Tuning a minibinder against an Enterococcus DUF4279 protein

The starting design is a 74-residue minibinder, modelled with three helices touching its target, a DUF4279 domain-containing protein from Enterococcus. All structures and binding effects here are computed and would need confirming by experiment.

Target sequence: MDETKLPIIEISLVLSSRTMETTKITDLLQIDPTTERSIDDWPDVIKNNTNLFTELKPRNEWNWTTKFQKCISVNEALLELINQFNKSITKINEISEEFSIGKSVTVLVHAKSFNMPEIGLEINTIEFLNRIKAPIYFDIYTY

Starting binder: SERYRKVLALVRRLFRVARAGASNEVLAAVALLLLVLQEGNPDLDRVERAVRKIERKVFRGEPVSLEETKREVQ

Folding the sequences together gives this model.
């Protein structure tokens, strides 16, 4: 096994809004995103289309993404997200309910088939996702 | 159809990745594929080849062209 070719695992918390600017989300949470995208930055081909799938509709997106790359387990990578946000769940839920902020957790895995990490969620991870009321998506790419 | 749903899932997955931090050109190219799938009779083979090409470029750090993507799905 080539140790320099370990799996890439990136965990993101995504907060999205059709109306609220990402800077306001930062101000309310007092947590900086790692990346963000404004409605104004969405491609013109989408912004000029009137009949769109819901996921194509332009929105502000506030993302906090881990950089944990050494990982044999998806759950281990998720612990970094949990540690960052565990004390903020109540506030995130309050602003989400008041301002209609969408929430999701994404797990990006990019790995060779023979080096796939363990993909499983432990109980405390499931409890975190349930408390923050966020769906989880696994975007798994093998090469 | 089952094939449509499989191709749609591939494009939706990459669209999530693109929204999270990829360039606007990548976002536009993947969004175009979703728009094509929204239309009535898409060429699924072309869409699948296009999304797989964009995937490879994104994970290799290579540039993605919206104009090339348009040509591939027309």

Binder helix 1 lays R12, R16 and R19 against the target's acidic E55, D139 and E61, respectively. Helix 2 covers a largely hydrophobic patch around target P43, I46 and L56, while helix 3 rests F59 on the target's strands. Both chains have an E55, and every change below is to the binder.

Step 1. Binder L35 sits against target L56. What does L35E do?

Prediction: The variant ranks lower. Glutamate only grazes target N49, and nearby binder Q38 loses contacts with the target's loop. A charge is probably a poor substitute for leucine on this greasy patch.

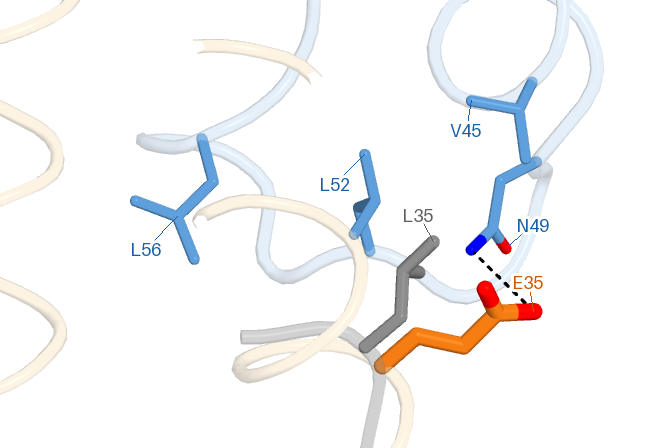
L35E beside target V45, N49, L52 and L56, with the old side chain gray, the new one orange and target residues blue. In every panel, a dashed line is a polar contact in that particular model; only those that persist from model to model count as bonds in the text.

Step 2. Binder L34 touches target L56, binder E55 touches target Y141, and F59 lies across target L108, H110 and Y141. How do L34V, E55K and F59Y fare together?

Prediction: They rank lower. V34 reaches target I46, L52 and L56, and K55 forms a salt bridge with target D139, but Y59 keeps only target H110. The binder shifts and loses polar contacts from R12 and R13, which may outweigh the gains.

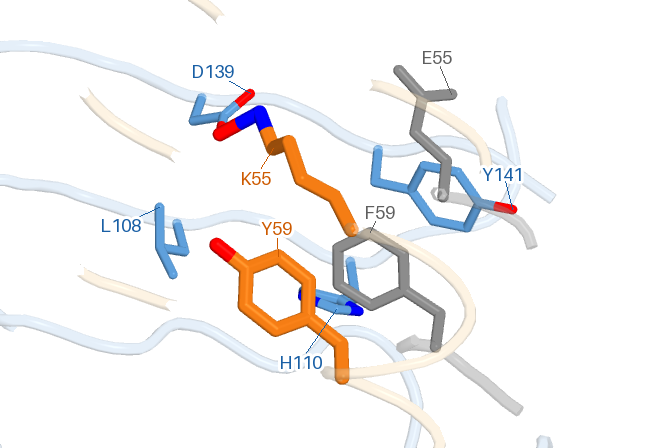
F59Y and E55K with target L108, H110, D139 and Y141.

Step 3. Binder Q38 hydrogen-bonds to the backbone of target N51 and F53. What if Q38N is paired with F59H, at the ring covering target L108, H110 and Y141?

Prediction: The pair ranks far lower, with no reliable placement on the target. A shorter amide and a more polar ring might weaken two separate anchors at once.

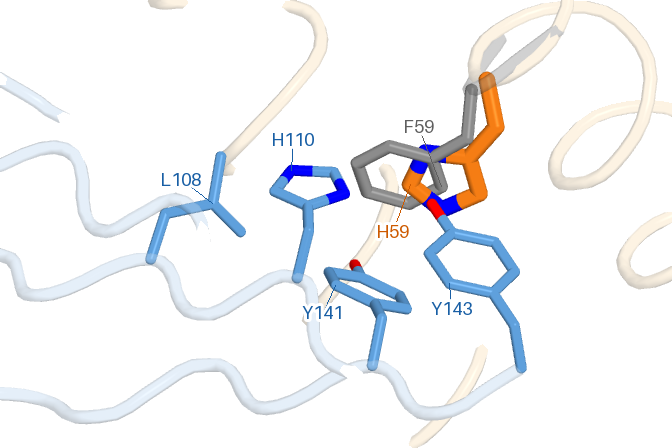
F59H with target L108, H110, Y141 and Y143.

Step 4. The backbone of binder A20 hydrogen-bonds to target T35, and N24 bonds to target R37. Where do A20H and N24M leave the design?

Prediction: Its rank is about the same, and neither change is kept. H20 meets target V14 and T106 and hydrogen-bonds to N63, while M24 lies along target D41, W42 and P43. The new contacts may simply offset the lost bonds.

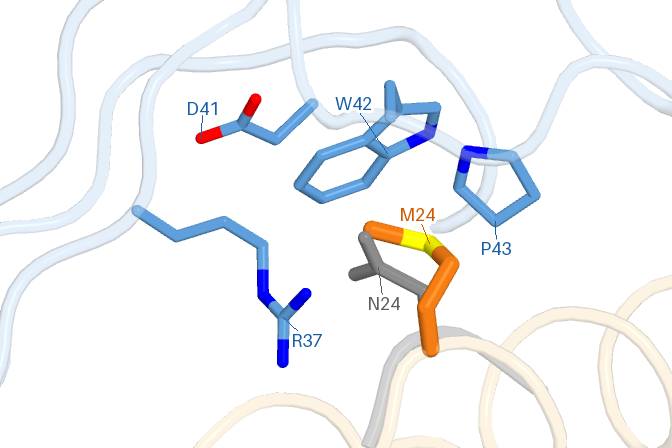
N24M among target R37, D41, W42 and P43.

Step 5. Binder A22 bonds through its backbone to target R37, A31 touches target I46, and binder E55 leans on target Y141. What comes of A22N, A31L and E55Q?

Prediction: This combination ranks lower. L31 adds target W42 and P43, and Q55 retains target Y141. However, N22 only brushes target R37 and binder R13 lets go of target Y141, so the added bulk may come at the expense of fit elsewhere.

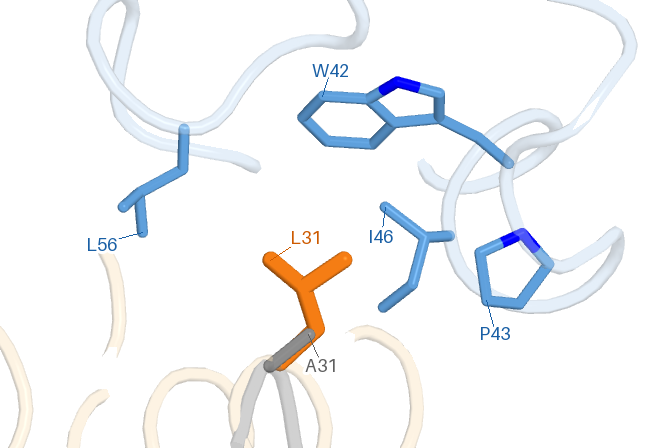
A31L near target W42, P43, I46 and L56.

Step 6. Binder L14 scarcely reaches target Y141, F15 contacts target W42, E55 and L56, and A22 has its backbone bond to target R37. What about L14F, F15M and A22P?

Prediction: The trio ranks higher and becomes the working design. F14 settles against target Y141, and M15 keeps target W42 and E55. Proline has little contact with target R37, but binder G21 now supplies a backbone bond to it. The aromatic pairing or a stiffer loop could explain the gain.

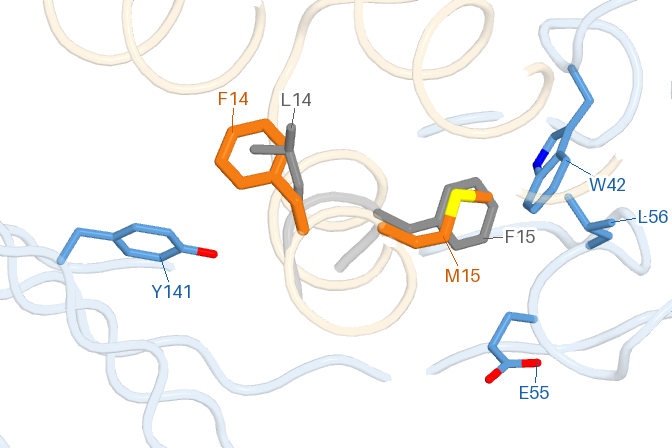
F15M and L14F with target W42, E55, L56 and Y141.

Step 7. Binder M15 now touches target W42 and E55. Does reversing that change with M15F matter?

Prediction: The ranking is essentially unchanged, so M15 stays. Phenylalanine regains target L56 while binder L35 loses it. This suggests the previous gain owes more to F14, P22 or both.

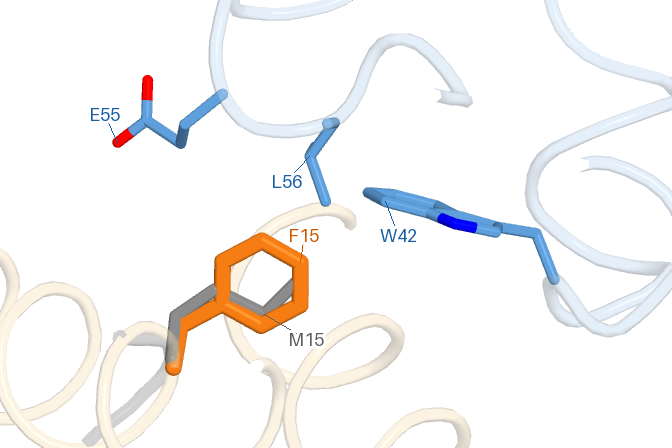
M15F beside target W42, E55 and L56.

Step 8. Binder A31 meets target I46, F59 covers target L108, H110 and Y141, and R60 has no lasting partner. How does the design respond to A31V, F59N and R60Y?

Prediction: It ranks far lower, and no dependable bound arrangement emerges. Losing the large ring at position 59 is a plausible cause, as in step 3, though neither step isolates it.

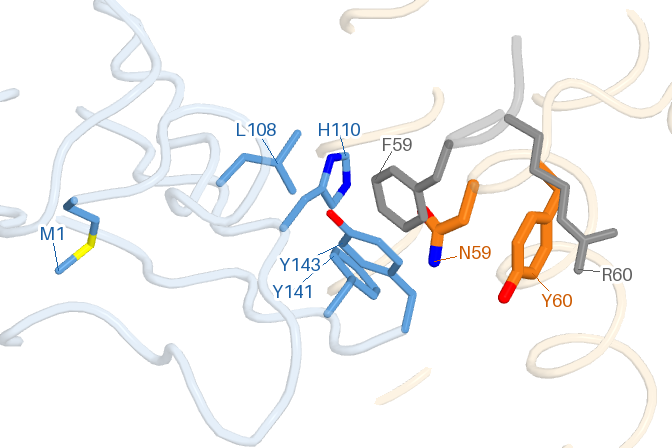
F59N and R60Y with target M1, L108, H110, Y141 and Y143.

Step 9. Binder F14 rests on target Y141. What happens with F14H alone?

Prediction: Histidine ranks lower. It still contacts target Y141, but binder F59 trades target L108 and Y141 for Y143. The larger, less polar phenylalanine may help hold this cluster of rings together.

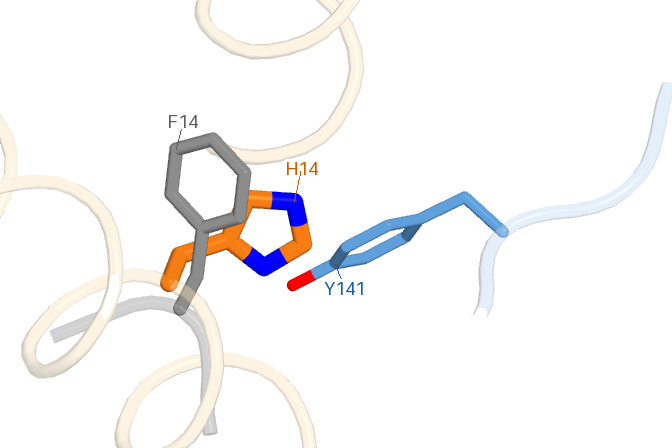
F14H next to target Y141.

Step 10. Besides the F14 contact with target Y141, binder A20 skims target T35 and N63, and N24 hydrogen-bonds to target R37. What follows from F14L, A20L and N24P?

Prediction: The result ranks lower. Neither L14 nor P24 holds a steady contact, and L20 only grazes target E10 and L108. The binder moves, breaking the R12 salt bridge to target E55, perhaps because two supports disappear together.

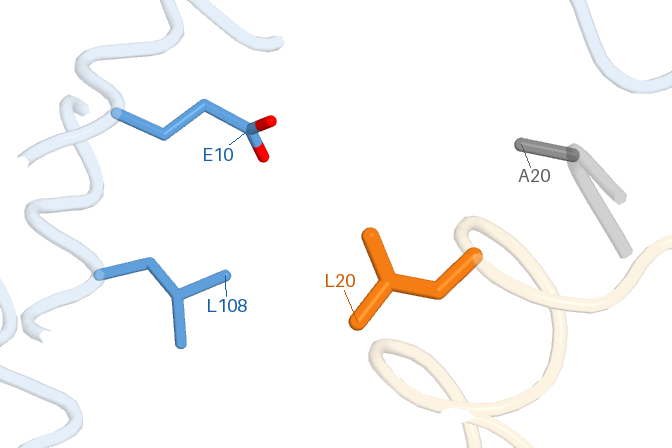
A20L near target E10 and L108, with the old binder laid onto the new pose.

Step 11. Binder R19 forms a salt bridge with target E61, lies against target W42 and R59, and bonds through its backbone to target R37. S23 brushes that same R37, and F59 covers target L108, H110 and Y141. What do R19E, S23V and F59Y produce?

Prediction: The design ranks far lower and cannot be placed with confidence. Glutamate might seem to suit the positive target R59, but it probably repels target E61. The other changes may contribute too.

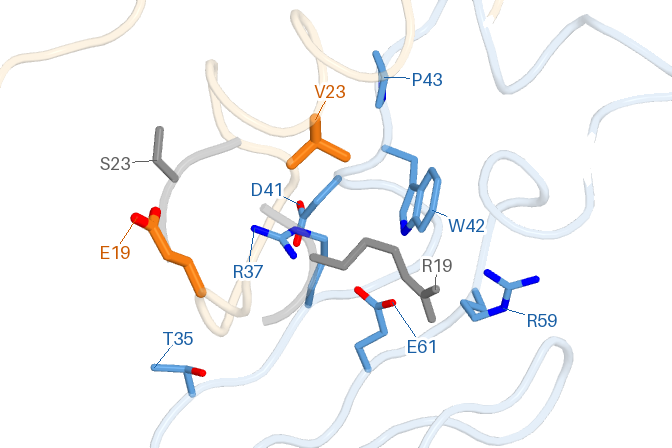
R19E and S23V near target R37, W42, R59 and E61, with the variant laid onto the earlier design's pose.

Step 12. With binder R19 paired to target E61 and A31 against target I46, what is the effect of R19N and A31L?

Prediction: These changes rank far lower. N19 makes only glancing contacts, and although L31 reaches target W42 and I46, binder M15 loses target W42 and E55. Asparagine lacks arginine's reach and charge, a likely cost, but A31L also appeared in a lower-ranking variant in step 5.

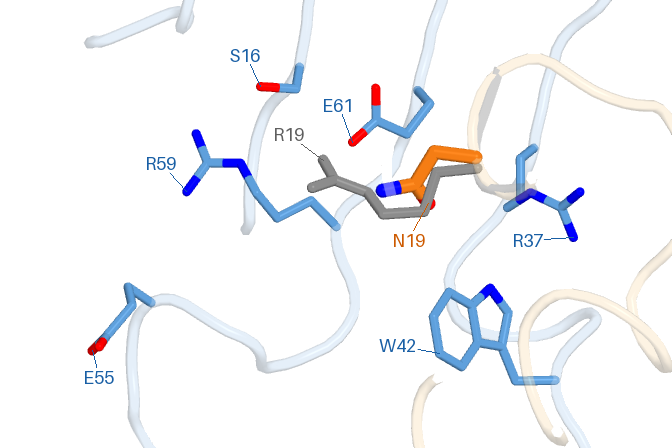
R19N among target R37, W42, E55, R59 and E61.

Step 13. Binder L27 contacts target R37, W42 and P43, A28 touches target P43, and R19 bridges to target E61. How do R19H, L27Y and A28V compare?

Prediction: Together they rank far lower. Y27 hydrogen-bonds to target R37 and V28 keeps target P43, but H19 hardly reaches target E61. Every replacement of R19 has accompanied a large drop, suggesting that its salt bridge matters, though none was tested alone.

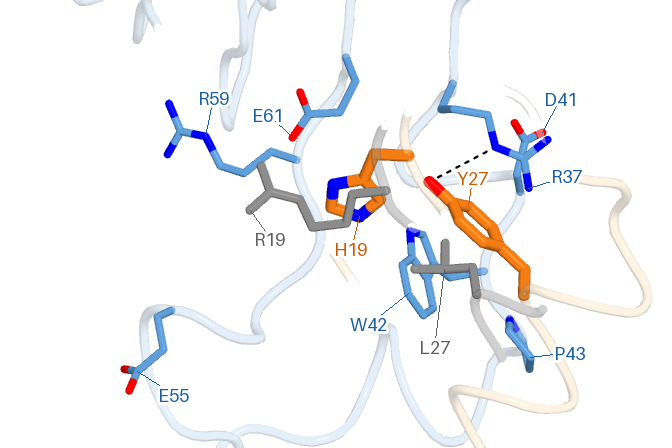
R19H and L27Y with target R37, W42, P43 and E61.

Step 14. Binder Y4 lightly touches target F53, P22 skims target R37, and R60 has no regular contact. Where do Y4L, P22V and R60L land?

Prediction: Lower than the working design. V22 gains a backbone bond to target R37, while L4 and L60 add nothing. Binder F14, M15 and R16 each lose a contact, so helix 1 may sit less well.

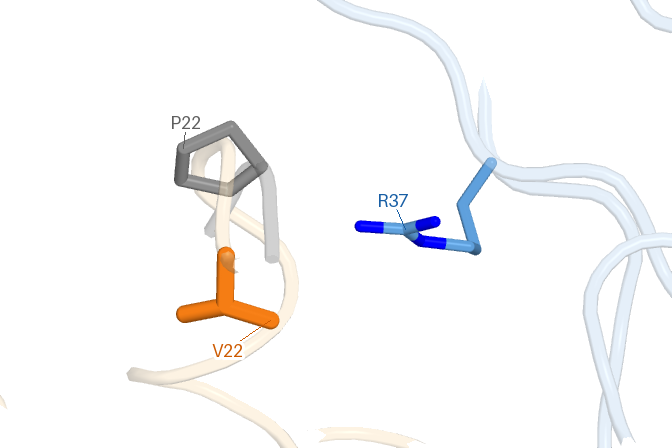
P22V beside target R37.

Step 15. Binder L27 lies against target R37, W42 and P43, and L34 against target F53 and L56. What if they change together, as L27I and L34F?

Prediction: The variant ranks far lower. I27 keeps the same partners, but F34 meets target W42, I46 and L56, and the binder shifts, losing the R12 salt bridge. The bulky ring may force that movement, although isoleucine's shape could play a part.

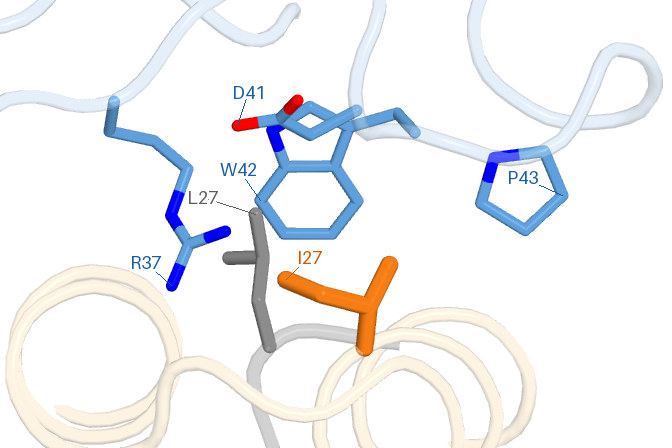
L27I with target R37, D41, W42 and P43.

Step 16. Binder R5 makes no consistent contact with the target. Does reversing its charge with R5E make a difference?

Prediction: The design ranks higher, and E5 is carried forward. It has no steady partner either. Binder A18 gains a backbone bond to target R37 while other contacts lapse, so the interface does not clearly explain the result.

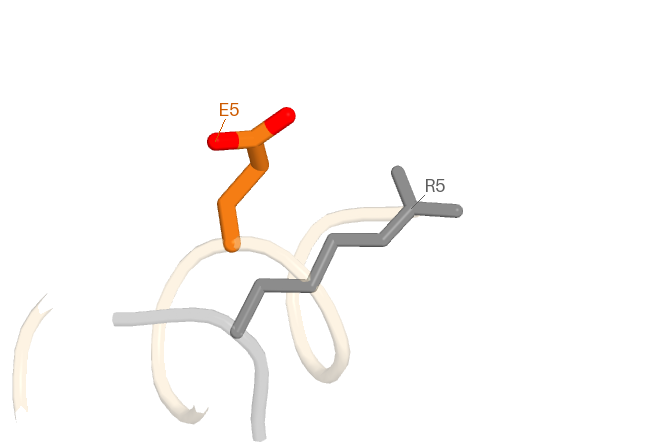
R5E, with the old binder laid onto the new pose and no target residue close enough to draw.

Step 17. In the working design, A31 touches target P43 and I46, and L35 touches target V45 and I46. What do A31G and L35I bring?

Prediction: This pair ranks higher and is kept. G31 only brushes the target, while I35 nestles against target V45, N49 and L56. Binder L8 also picks up target F53. Less bulk and a differently branched side chain may let helix 2 seat better, though their effects cannot be separated.

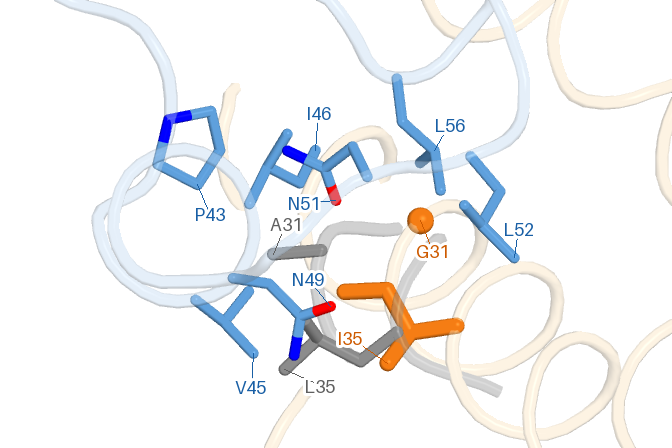
L35I and A31G near target P43, V45, I46, N49 and L56.

The best design overall comes from step 17 and carries R5E, L14F, F15M, A22P, A31G and L35I. It ranks far higher than the start, and its interface is predicted with confidence.

Final binder: SERYEKVLALVRRFMRVARAGPSNEVLAAVGLLLIVLQEGNPDLDRVERAVRKIERKVFRGEPVSLEETKREVQ

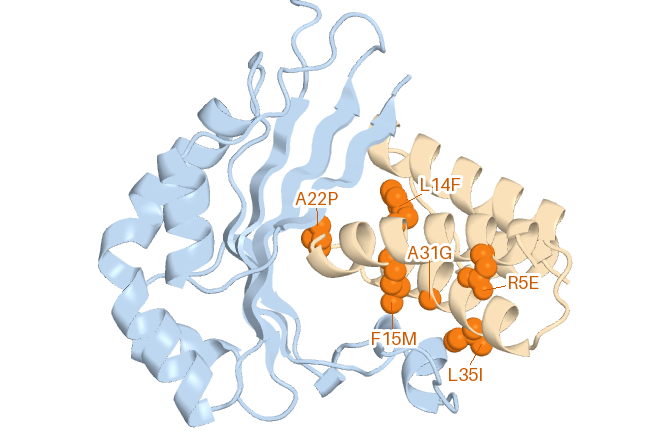
The final complex, with the target pale blue, the binder pale orange and side chains that differ from the start as orange spheres.

For this target, the predictions favor long, positive side chains on binder helix 1, with R12, R16 and R19 reaching target E55, D139 and E61. They also favor phenylalanine at binder position 14, against target Y141, and at 59, across target L108, H110 and Y141. Position 15 accepts methionine or phenylalanine.

Along binder helix 2, the preferred surface is moderately sized and hydrophobic: L27, L34 and I35 cover the target patch running from W42 to L56, with a very small residue at 31. N24 and Q38 flank it with hydrogen bonds to target R37 and the loop around N49.

The predictions argue against glutamate at binder position 35 and histidine at 14. With less certainty, because those changes came in groups, they also discourage replacing R19 or F59 and adding bulk at 31 or 34. Extra contacts alone are a poor guide, since several variants gain them and still rank lower, including every one that shifts the binder and breaks the R12 salt bridge.